User: The target is a DUF302 domain-containing protein. Its site mixes exposed strand backbone, hydrophobic side chains and acidic loops, so a binder must make up for the water it displaces from polar groups while covering greasy ones. How might a nanobody manage that?

Target: MATAILFCGTIATVNVPVAAQSSMTETGLIQVSSEFSVEETSDRLAALFAERRLNVFARIDHAQNAASVGKDLRPTTLFIFGNPAVGTPLMQCNQSVAIDLPQKMLVWQDADDQVWLTYNDPQYLNARHDLTGCEMVIDRIGQVLGDIAQQATQD

Starting nanobody: QVQLQESGGGLVQAGSSLRLACAATGSNIRDFTMGWYRQAPGKQRGMVAIISITGRTKYADSVKGRFTISRDNAKNTVYLQMNSLKPEDTATYYCHALPLVQRPTSGGRIDYWGQGTQVTVSS

Predicted starting complex, target first:
């Protein structure tokens, strides 16, 4: 019987463990450098939310909260904001996206004194939650968030 | 994805002027905050001058009024005009580029450095 024809001497592949492949992975974040302080960037951002009639559900000063427990944290302010007219279509596409809603923008200073405005890339939300069929809404959200971020961070 | 090459350093007498240039390749600098940093022996690298995408500038106190940063986006080049040079200005000068918008990786923020050019100011 010719059982030896099945060749196991097939292509030897180099297997790399998944854990070894992750050292330089995308975080799912977009971050925009600001010309202004965290306080000024945050105030500009708050004004833009009001102008565009976006609801601000929370403004959280993480540095102040850290100080209340005796710890140092460089300036770090989180905005939680949104509009159910935008968030609801995403949740109708895949309800699990609600764990990442409302949208958030983070204004913070890094160790080199650079100020950032950071937010979740809407394409990351699509990949994480499989929002197939909502691509037009995702693109529109990306455009709106990008415009707000640029106006808050640049003259 | 941008490469930075400094030029224009050298040995000069105190009170002289030098103009440093930083030529960028691989990406257009119009989308980058550009800067000059310097490091003297035994010191940490420190900011000298920064220029935003809109042309706003910031200077270290020690160089205000003597140094001028400028950008020429058409030539993809950033300059540092250094006037009234002092022995204290002796250092390696580095060009720095920070993308305005970035998608950071698990390795942190993304920025780019040149290799540096030596400026030596003798008394």
């Amino acid at each position: 019987m010719a059982t030896a024809i099945l060749f196991c001497g097939t292509i030897a592949t180099v297997n790399v463990p998944v854990a070894a492949q992750s050292s330089m992975t995308e975080t799912g974040l977009i971050q925009v450098s600001s010309e202004f302080s965290v306080e000024e960037t945050s105030d500009r951002l708050a004004a833009l939310f009001a102008e565009r009639r976006l609801n601000v559900f929370a403004r959280i000063d993480h540095a102040q909260n850290a100080a209340s427990v005796g710890k140092d944290l460089r300036p770090t302010t989180l905005f939680i904001f949104g509009n159910p007219a935008v968030g609801t279509p995403l949740m109708q596409c895949n309800q699990s996206v609600a764990i990442d809603l409302p949208q958030k923008m983070l204004v913070w200073q890094d160790a080199d004194d650079q100020v950032w405005l950071t937010y979740n890339d809407p394409q990351y939300l699509n990949a994480r939650h499989d929002l197939t069929g909502c691509e037009m809404v995702i693109d529109r959200i990306g455009q709106v968030l990008g415009d707000i971020a640029q106006q808050a961070t640049q003259d | 994805q941008v490469q930075l090459q400094e030029s224009g350093g050298g040995l000069v007498q105190a009170g002289s002027s030098l103009r440093l240039a930083c030529a960028a390749t691989g990406s257009n600098i119009r989308d980058f905050t550009m800067g000059w940093y310097r490091q003297a022996p035994g010191k940490q690298r420190g900011m000298v001058a920064i220029i935003s995408i809109t042309g706003r500038t910031k200077y270290a106190d020690s160089v205000k009024g003597r140094f001028t940063i400028s950008r020429d986006n058409a030539k993809n080049t950033v300059y540092l005009q250094m006037n009234s040079l002092k022995p204290e200005d002796t250092a390696t000068y580095y060009c720095h580029a920070l993308p305005l918008v970035q998608r950071p990786t698990s390795g942190g923020r993304i920025d780019y450095w040149g290799q540096g050019t030596q400026v030596t100011v003798s008394s």

Reply: It starts with CDR3 lying along a target strand and CDR2 beside target Glu35. All structures and binding effects here are computed, not measured. Numbering runs sequentially along each chain, without an antibody scheme, and mutations are always in the binder.

User: What does Thr54→Glu/Pro104→Leu do?

Reply: In CDR2, Thr54 hydrogen-bonds to target Glu35; in CDR3, Pro104 contacts target Thr27, Leu29 and Gln31. The pair is predicted to be very harmful. Leu104 adds backbone hydrogen bonds, but Glu54 only grazes Glu35, and binder Ser52 loses hold of it too. Repulsion between carboxylates may contribute.

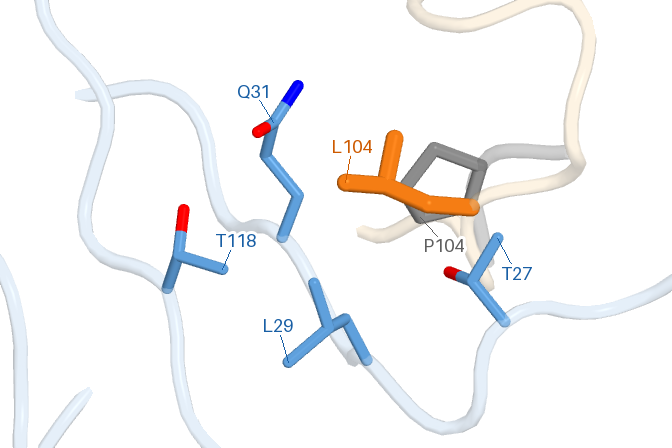
Pro104→Leu near target Thr27, Leu29 and Gln31, with the old side chain gray, the new one orange and target residues blue. Only one of the repeated predictions is pictured each time, with dashes for its possible hydrogen bonds; some don't hold up in repeat predictions, and the text doesn't count them.

User: And Arg103→Ile/Ser106→Pro, both in CDR3?

Reply: Arg103 rests against target Ile30 and forms a salt bridge with Asp121, while Ser106 skims target Thr27. This mutant is predicted to be very harmful. It has no reliable placement on the target, so contacts cannot explain why.

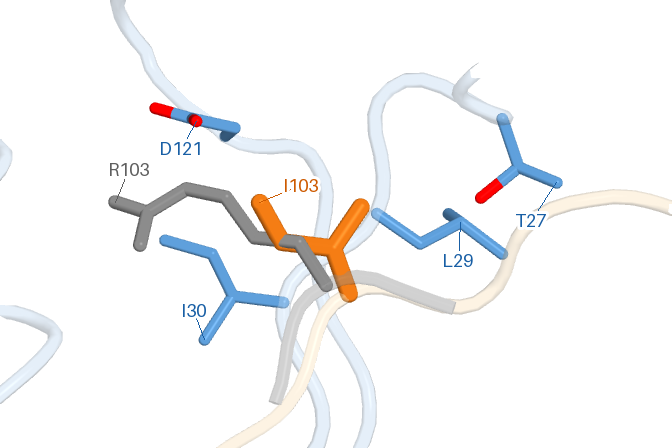
Arg103→Ile overlaid on the earlier pose, near target Ile30 and Asp121.

User: What about Arg103→Asn alone?

Reply: Replacing the partner of target Ile30 and Asp121 this way is predicted to be harmful. Asn103 trades both contacts for a hydrogen bond to the backbone of target Leu29, probably poor compensation for a charge pair.

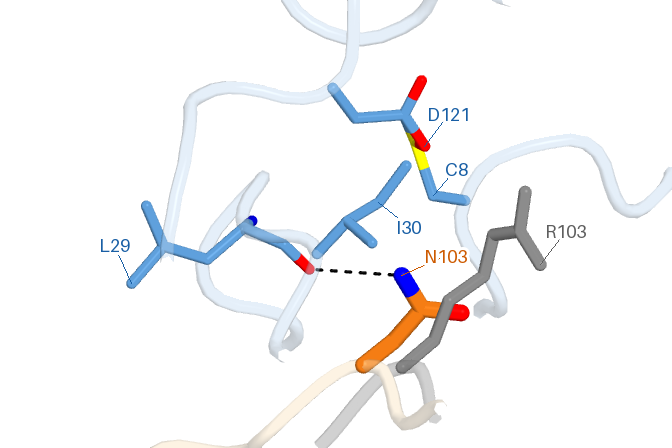
Arg103→Asn with target Leu29, Ile30 and Asp121.

User: How does Leu100→Phe/Arg103→Trp fare?

Reply: Leu100, in CDR3, touches target Val32 and Gln154 and pairs backbones with Ser33; Arg103 bridges to target Asp121. The combination is predicted to be harmful. Phe100 adds contact with target Gln150, and Trp103 still covers Ile30, but its neutral hydrogen bond to Asp121 may be worth less than the salt bridge.

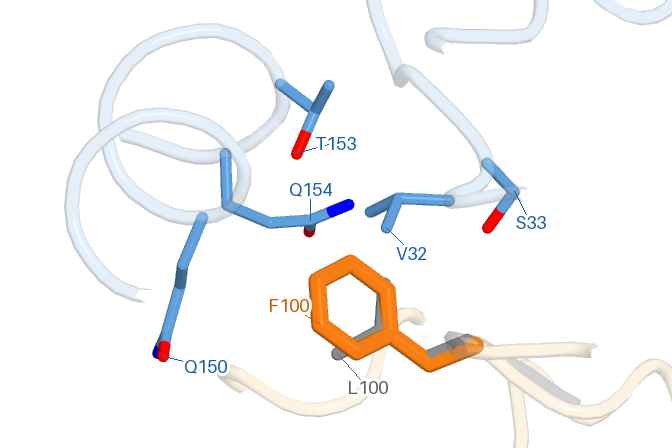
Leu100→Phe among target Val32, Gln150 and Gln154.

User: What happens with Leu98→Asp/Arg109→Phe in CDR3?

Reply: Leu98 lies against target Gln114 and Trp116. Arg109 shares that tryptophan and forms salt bridges with target Asp110 and Asp112. The change is predicted to be very harmful, and no dependable binding geometry emerges. Adding an acid and removing a base beside an acidic loop is a plausible cause.

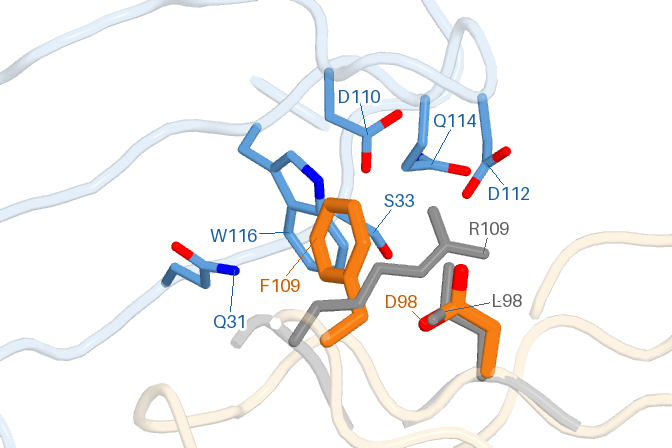
Leu98→Asp/Arg109→Phe overlaid on the earlier pose, near target Asp110, Asp112 and Trp116.

User: And Leu100→Arg/Ser106→Met?

Reply: Leu100 meets target Val32 and Gln154, and Ser106 brushes Thr27. Together these mutations are predicted to be helpful, giving the best design so far. Arg100 keeps the backbone pairing and hydrogen-bonds to target Thr153 and Gln154, while Met106 makes only glancing contact. The new polar bonds may explain the gain, though neither mutation is tested alone.

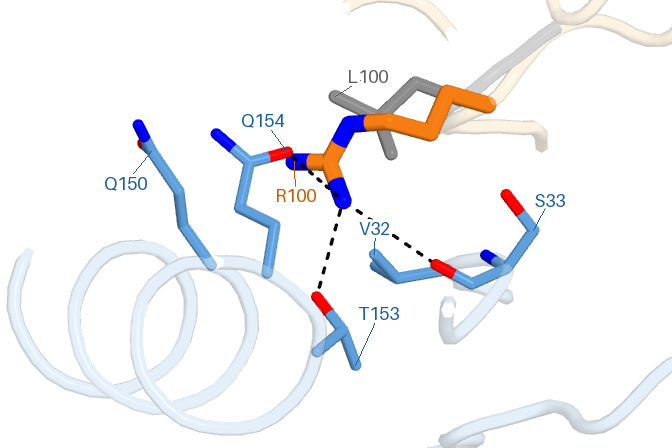
Leu100→Arg with target Ser33, Thr153 and Gln154.

User: On that background, what does Arg103→Ile do?

Reply: Arg103 still holds target Ile30 and Asp121, and the swap is predicted to be very harmful. Ile103 leaves both and rests against target Glu26, whose charge it cannot complement. The lost salt bridge probably matters.

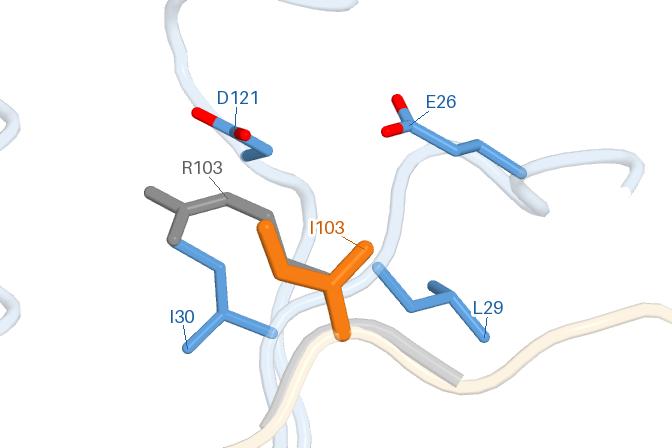
Arg103→Ile with target Glu26, Ile30 and Asp121.

User: What about Arg56→Tyr/Arg109→Asn?

Reply: Arg56, in CDR2, pairs with target Glu35 and touches Phe36; Arg109 pairs with target Asp110 and Asp112. This mutant is predicted to be very harmful. Tyr56 hardly reaches Glu35, and Asn109 hydrogen-bonds to target Gln31 instead. Salt bridges vanish at both sites, so either could be responsible.

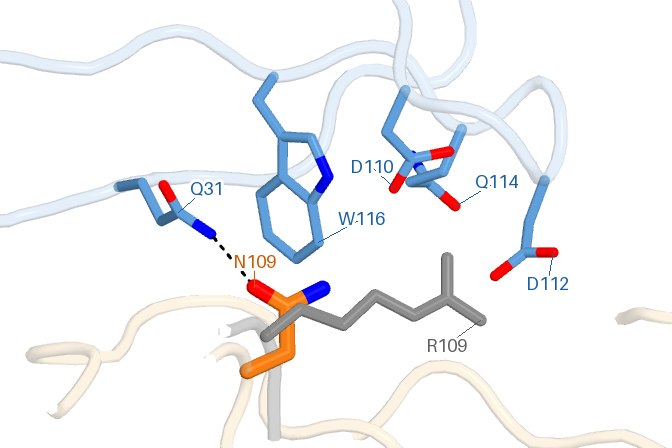
Arg109→Asn with target Gln31, Asp110 and Asp112.

User: How does Ile53→Val/Arg100→His compare?

Reply: Ile53, in CDR2, grazes target Glu35 and Gln154, while Arg100 bonds to target Ser33, Thr153 and Gln154. The pair is predicted to be helpful and joins the best design so far. Val53 stays peripheral, but His100 sits against target Val32 and hydrogen-bonds to Ser33, Gln150 and Gln154. A compact polar ring may suit this mixed surface, although Val53 could contribute.

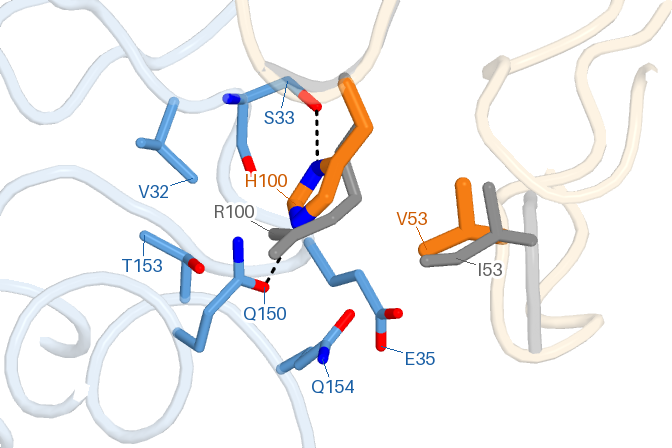
Ile53→Val/Arg100→His with target Val32, Ser33, Glu35 and Gln154.

User: And Arg103→Ile in this design?

Reply: Arg103 has the same target partners, Ile30 and Asp121. Again isoleucine is predicted to be very harmful. It merely brushes target Leu29, suggesting that gains elsewhere cannot replace the arginine's contacts.

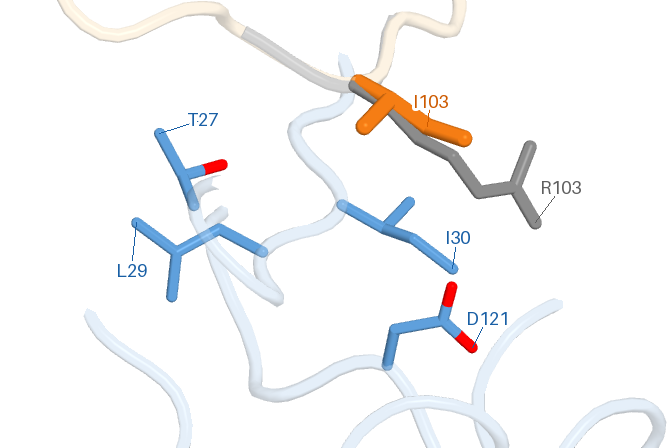
Arg103→Ile with target Leu29, Ile30 and Asp121.

User: What does Val53→Phe/His100→Gln do?

Reply: Val53 makes little contact, whereas His100 bonds to target Ser33, Gln150 and Gln154. The change is predicted to be harmful. Phe53 leans on Gln154, but Gln100 bonds only through its backbone, to Ser33. Losing histidine's side-chain contacts may outweigh the added packing.

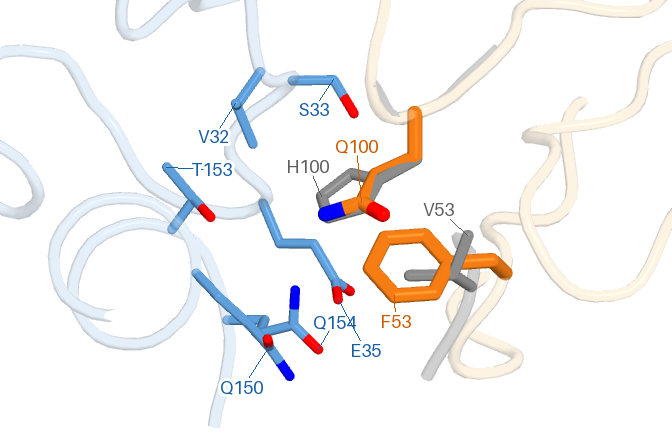
Val53→Phe/His100→Gln with target Ser33, Gln150 and Gln154.

User: What about Arg103→Gly?

Reply: Removing the side chain that spans target Ile30 and Asp121 is predicted to be very harmful. Gly103 scarcely meets the target, and neighbouring Pro104 shifts from target Leu29 and Gln31 to Ile30. The loop seems to lose both an anchor and its seating.

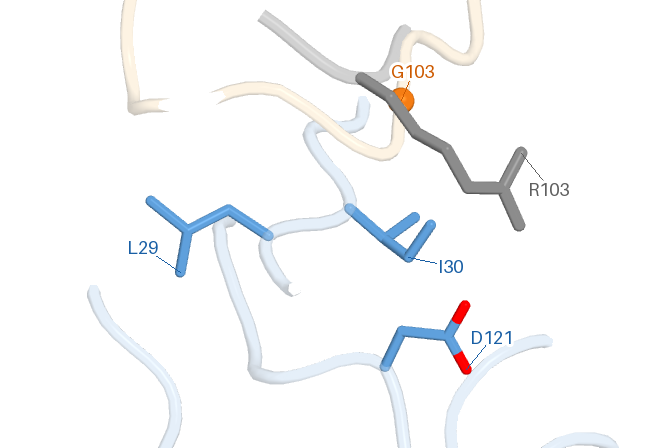
Arg103→Gly with target Leu29, Ile30 and Asp121.

User: And Arg103→Lys?

Reply: At this same contact with target Ile30 and Asp121, lysine is predicted to be harmless, performing about equally. It preserves both interactions, suggesting that a positive charge on a long aliphatic stem is what counts. The best design so far keeps arginine.

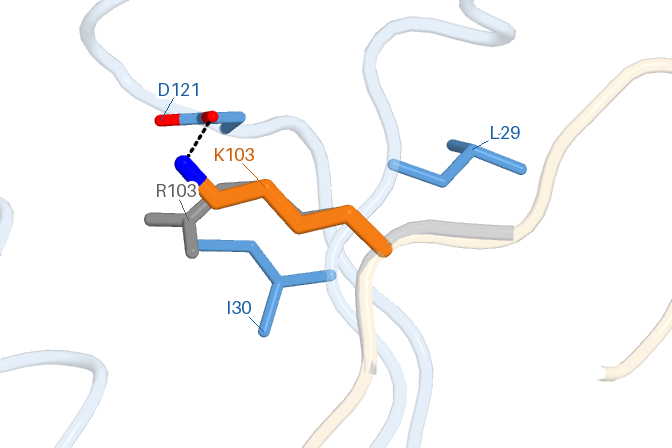
Arg103→Lys with target Leu29, Ile30 and Asp121.

User: How about Arg109→Lys?

Reply: Arg109 bridges target Asp110 and Asp112 and touches Trp116. This mutation is also predicted to be harmless, with no clear gain, and is not carried forward. Lys109 retains both bridges and the tryptophan contact, so charge probably matters more than arginine's shape.

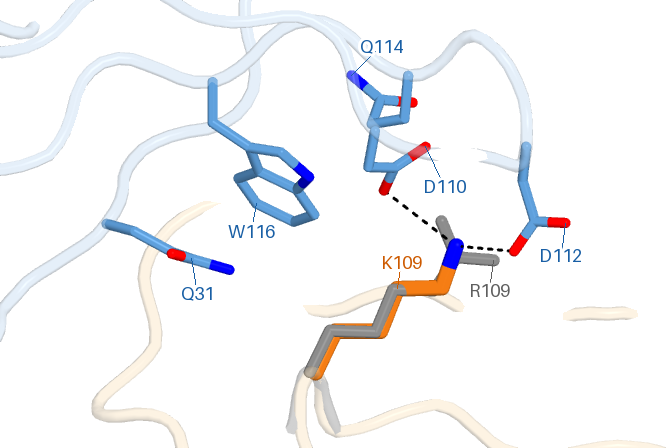
Arg109→Lys with target Asp110, Asp112 and Trp116.

User: What happens with Pro99→Val/Thr105→Leu in CDR3?

Reply: Pro99 only skims target Trp116, as Thr105 does target Thr25 and Thr27. Yet the pair is predicted to be very harmful. The complex cannot be modelled confidently, and those light contacts do not explain the loss.

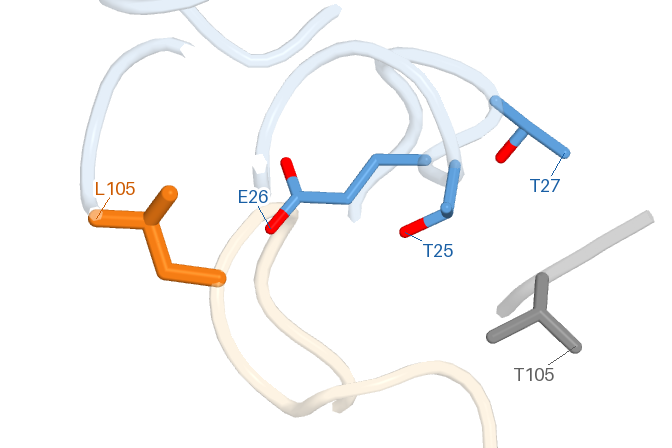
Thr105→Leu overlaid on the earlier pose, near target Thr25, Glu26 and Thr27.

User: And Pro99→Trp/Thr105→Ile?

Reply: Changing the same lightly contacting residues is again predicted to be very harmful, with no trustworthy placement. Proline's rigidity may shape CDR3, but both mutants also make position 105 hydrophobic, so the cause remains unresolved.

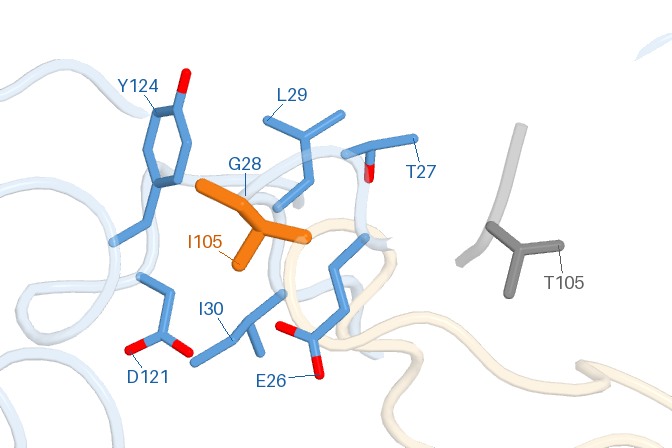
Thr105→Ile overlaid on the earlier pose, near target Glu26, Thr27 and Ile30.

User: What does Leu98→Thr do?

Reply: Leu98 contacts target Gln114 and Trp116. Threonine is predicted to be helpful and enters the best design so far. Thr98 keeps the Trp116 contact, while binder Thr33 gains a hydrogen bond to target Ser33, and binder Tyr37 gains one to the backbone of target Asp112. The smaller side chain may let these surfaces settle closer.

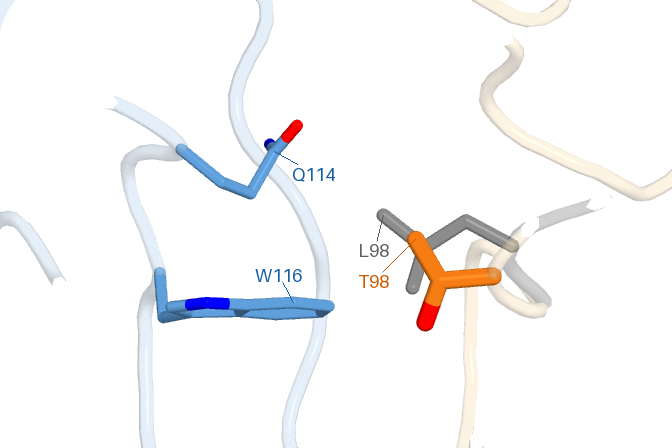
Leu98→Thr with target Gln114 and Trp116.

User: And Thr33→Ser/Arg103→Leu?

Reply: Thr33, in CDR1, bonds to target Ser33, and Arg103 holds target Ile30 and Asp121. This mutant is predicted to be very harmful. Leu103 keeps Ile30 but loses Asp121, the new serine loses the hydrogen bond, and binder Tyr37 and Arg45 release target Asp112. The missing charge fits earlier results, though the serine may share the blame.

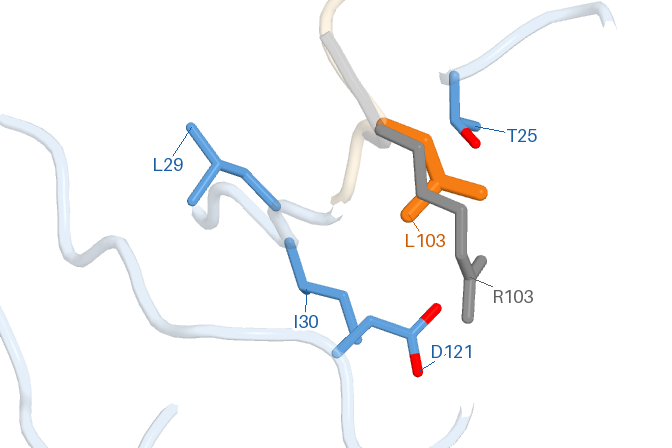
Arg103→Leu with target Leu29, Ile30 and Asp121.

User: Which design is best overall?

Reply: The one carrying Ile53→Val/Leu98→Thr/Leu100→His/Ser106→Met is predicted to be far better than the start, with a confidently modelled interface.

Its sequence: QVQLQESGGGLVQAGSSLRLACAATGSNIRDFTMGWYRQAPGKQRGMVAIISVTGRTKYADSVKGRFTISRDNAKNTVYLQMNSLKPEDTATYYCHATPHVQRPTMGGRIDYWGQGTQVTVSS

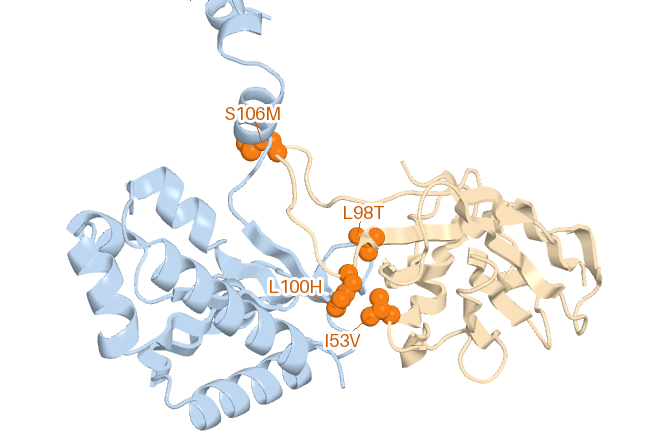
The whole final complex, with the target pale blue, the binder pale orange and side chains that differ from the start as orange spheres.

User: So what does this target want from a binder?

Reply: The predictions favor a CDR3 that pairs its backbone with target Gln31 and Ser33, with long, positively charged side chains reaching the nearby acids. The clearest case is arginine or lysine at binder position 103, crossing target Ile30 to Asp121. Either also serves at 109, facing target Asp110 and Asp112.

They also favor a small residue, threonine, at 98 against target Trp116. Paired mutations point less firmly to histidine at 100, bonding to target Ser33 and Gln154, and to keeping binder Thr54 and Arg56 around target Glu35.

They argue against uncharged residues at 103 and, more tentatively, against removing the charge at 109, placing acids at 54 or 98, or replacing Pro99 and Thr105 together with hydrophobic residues.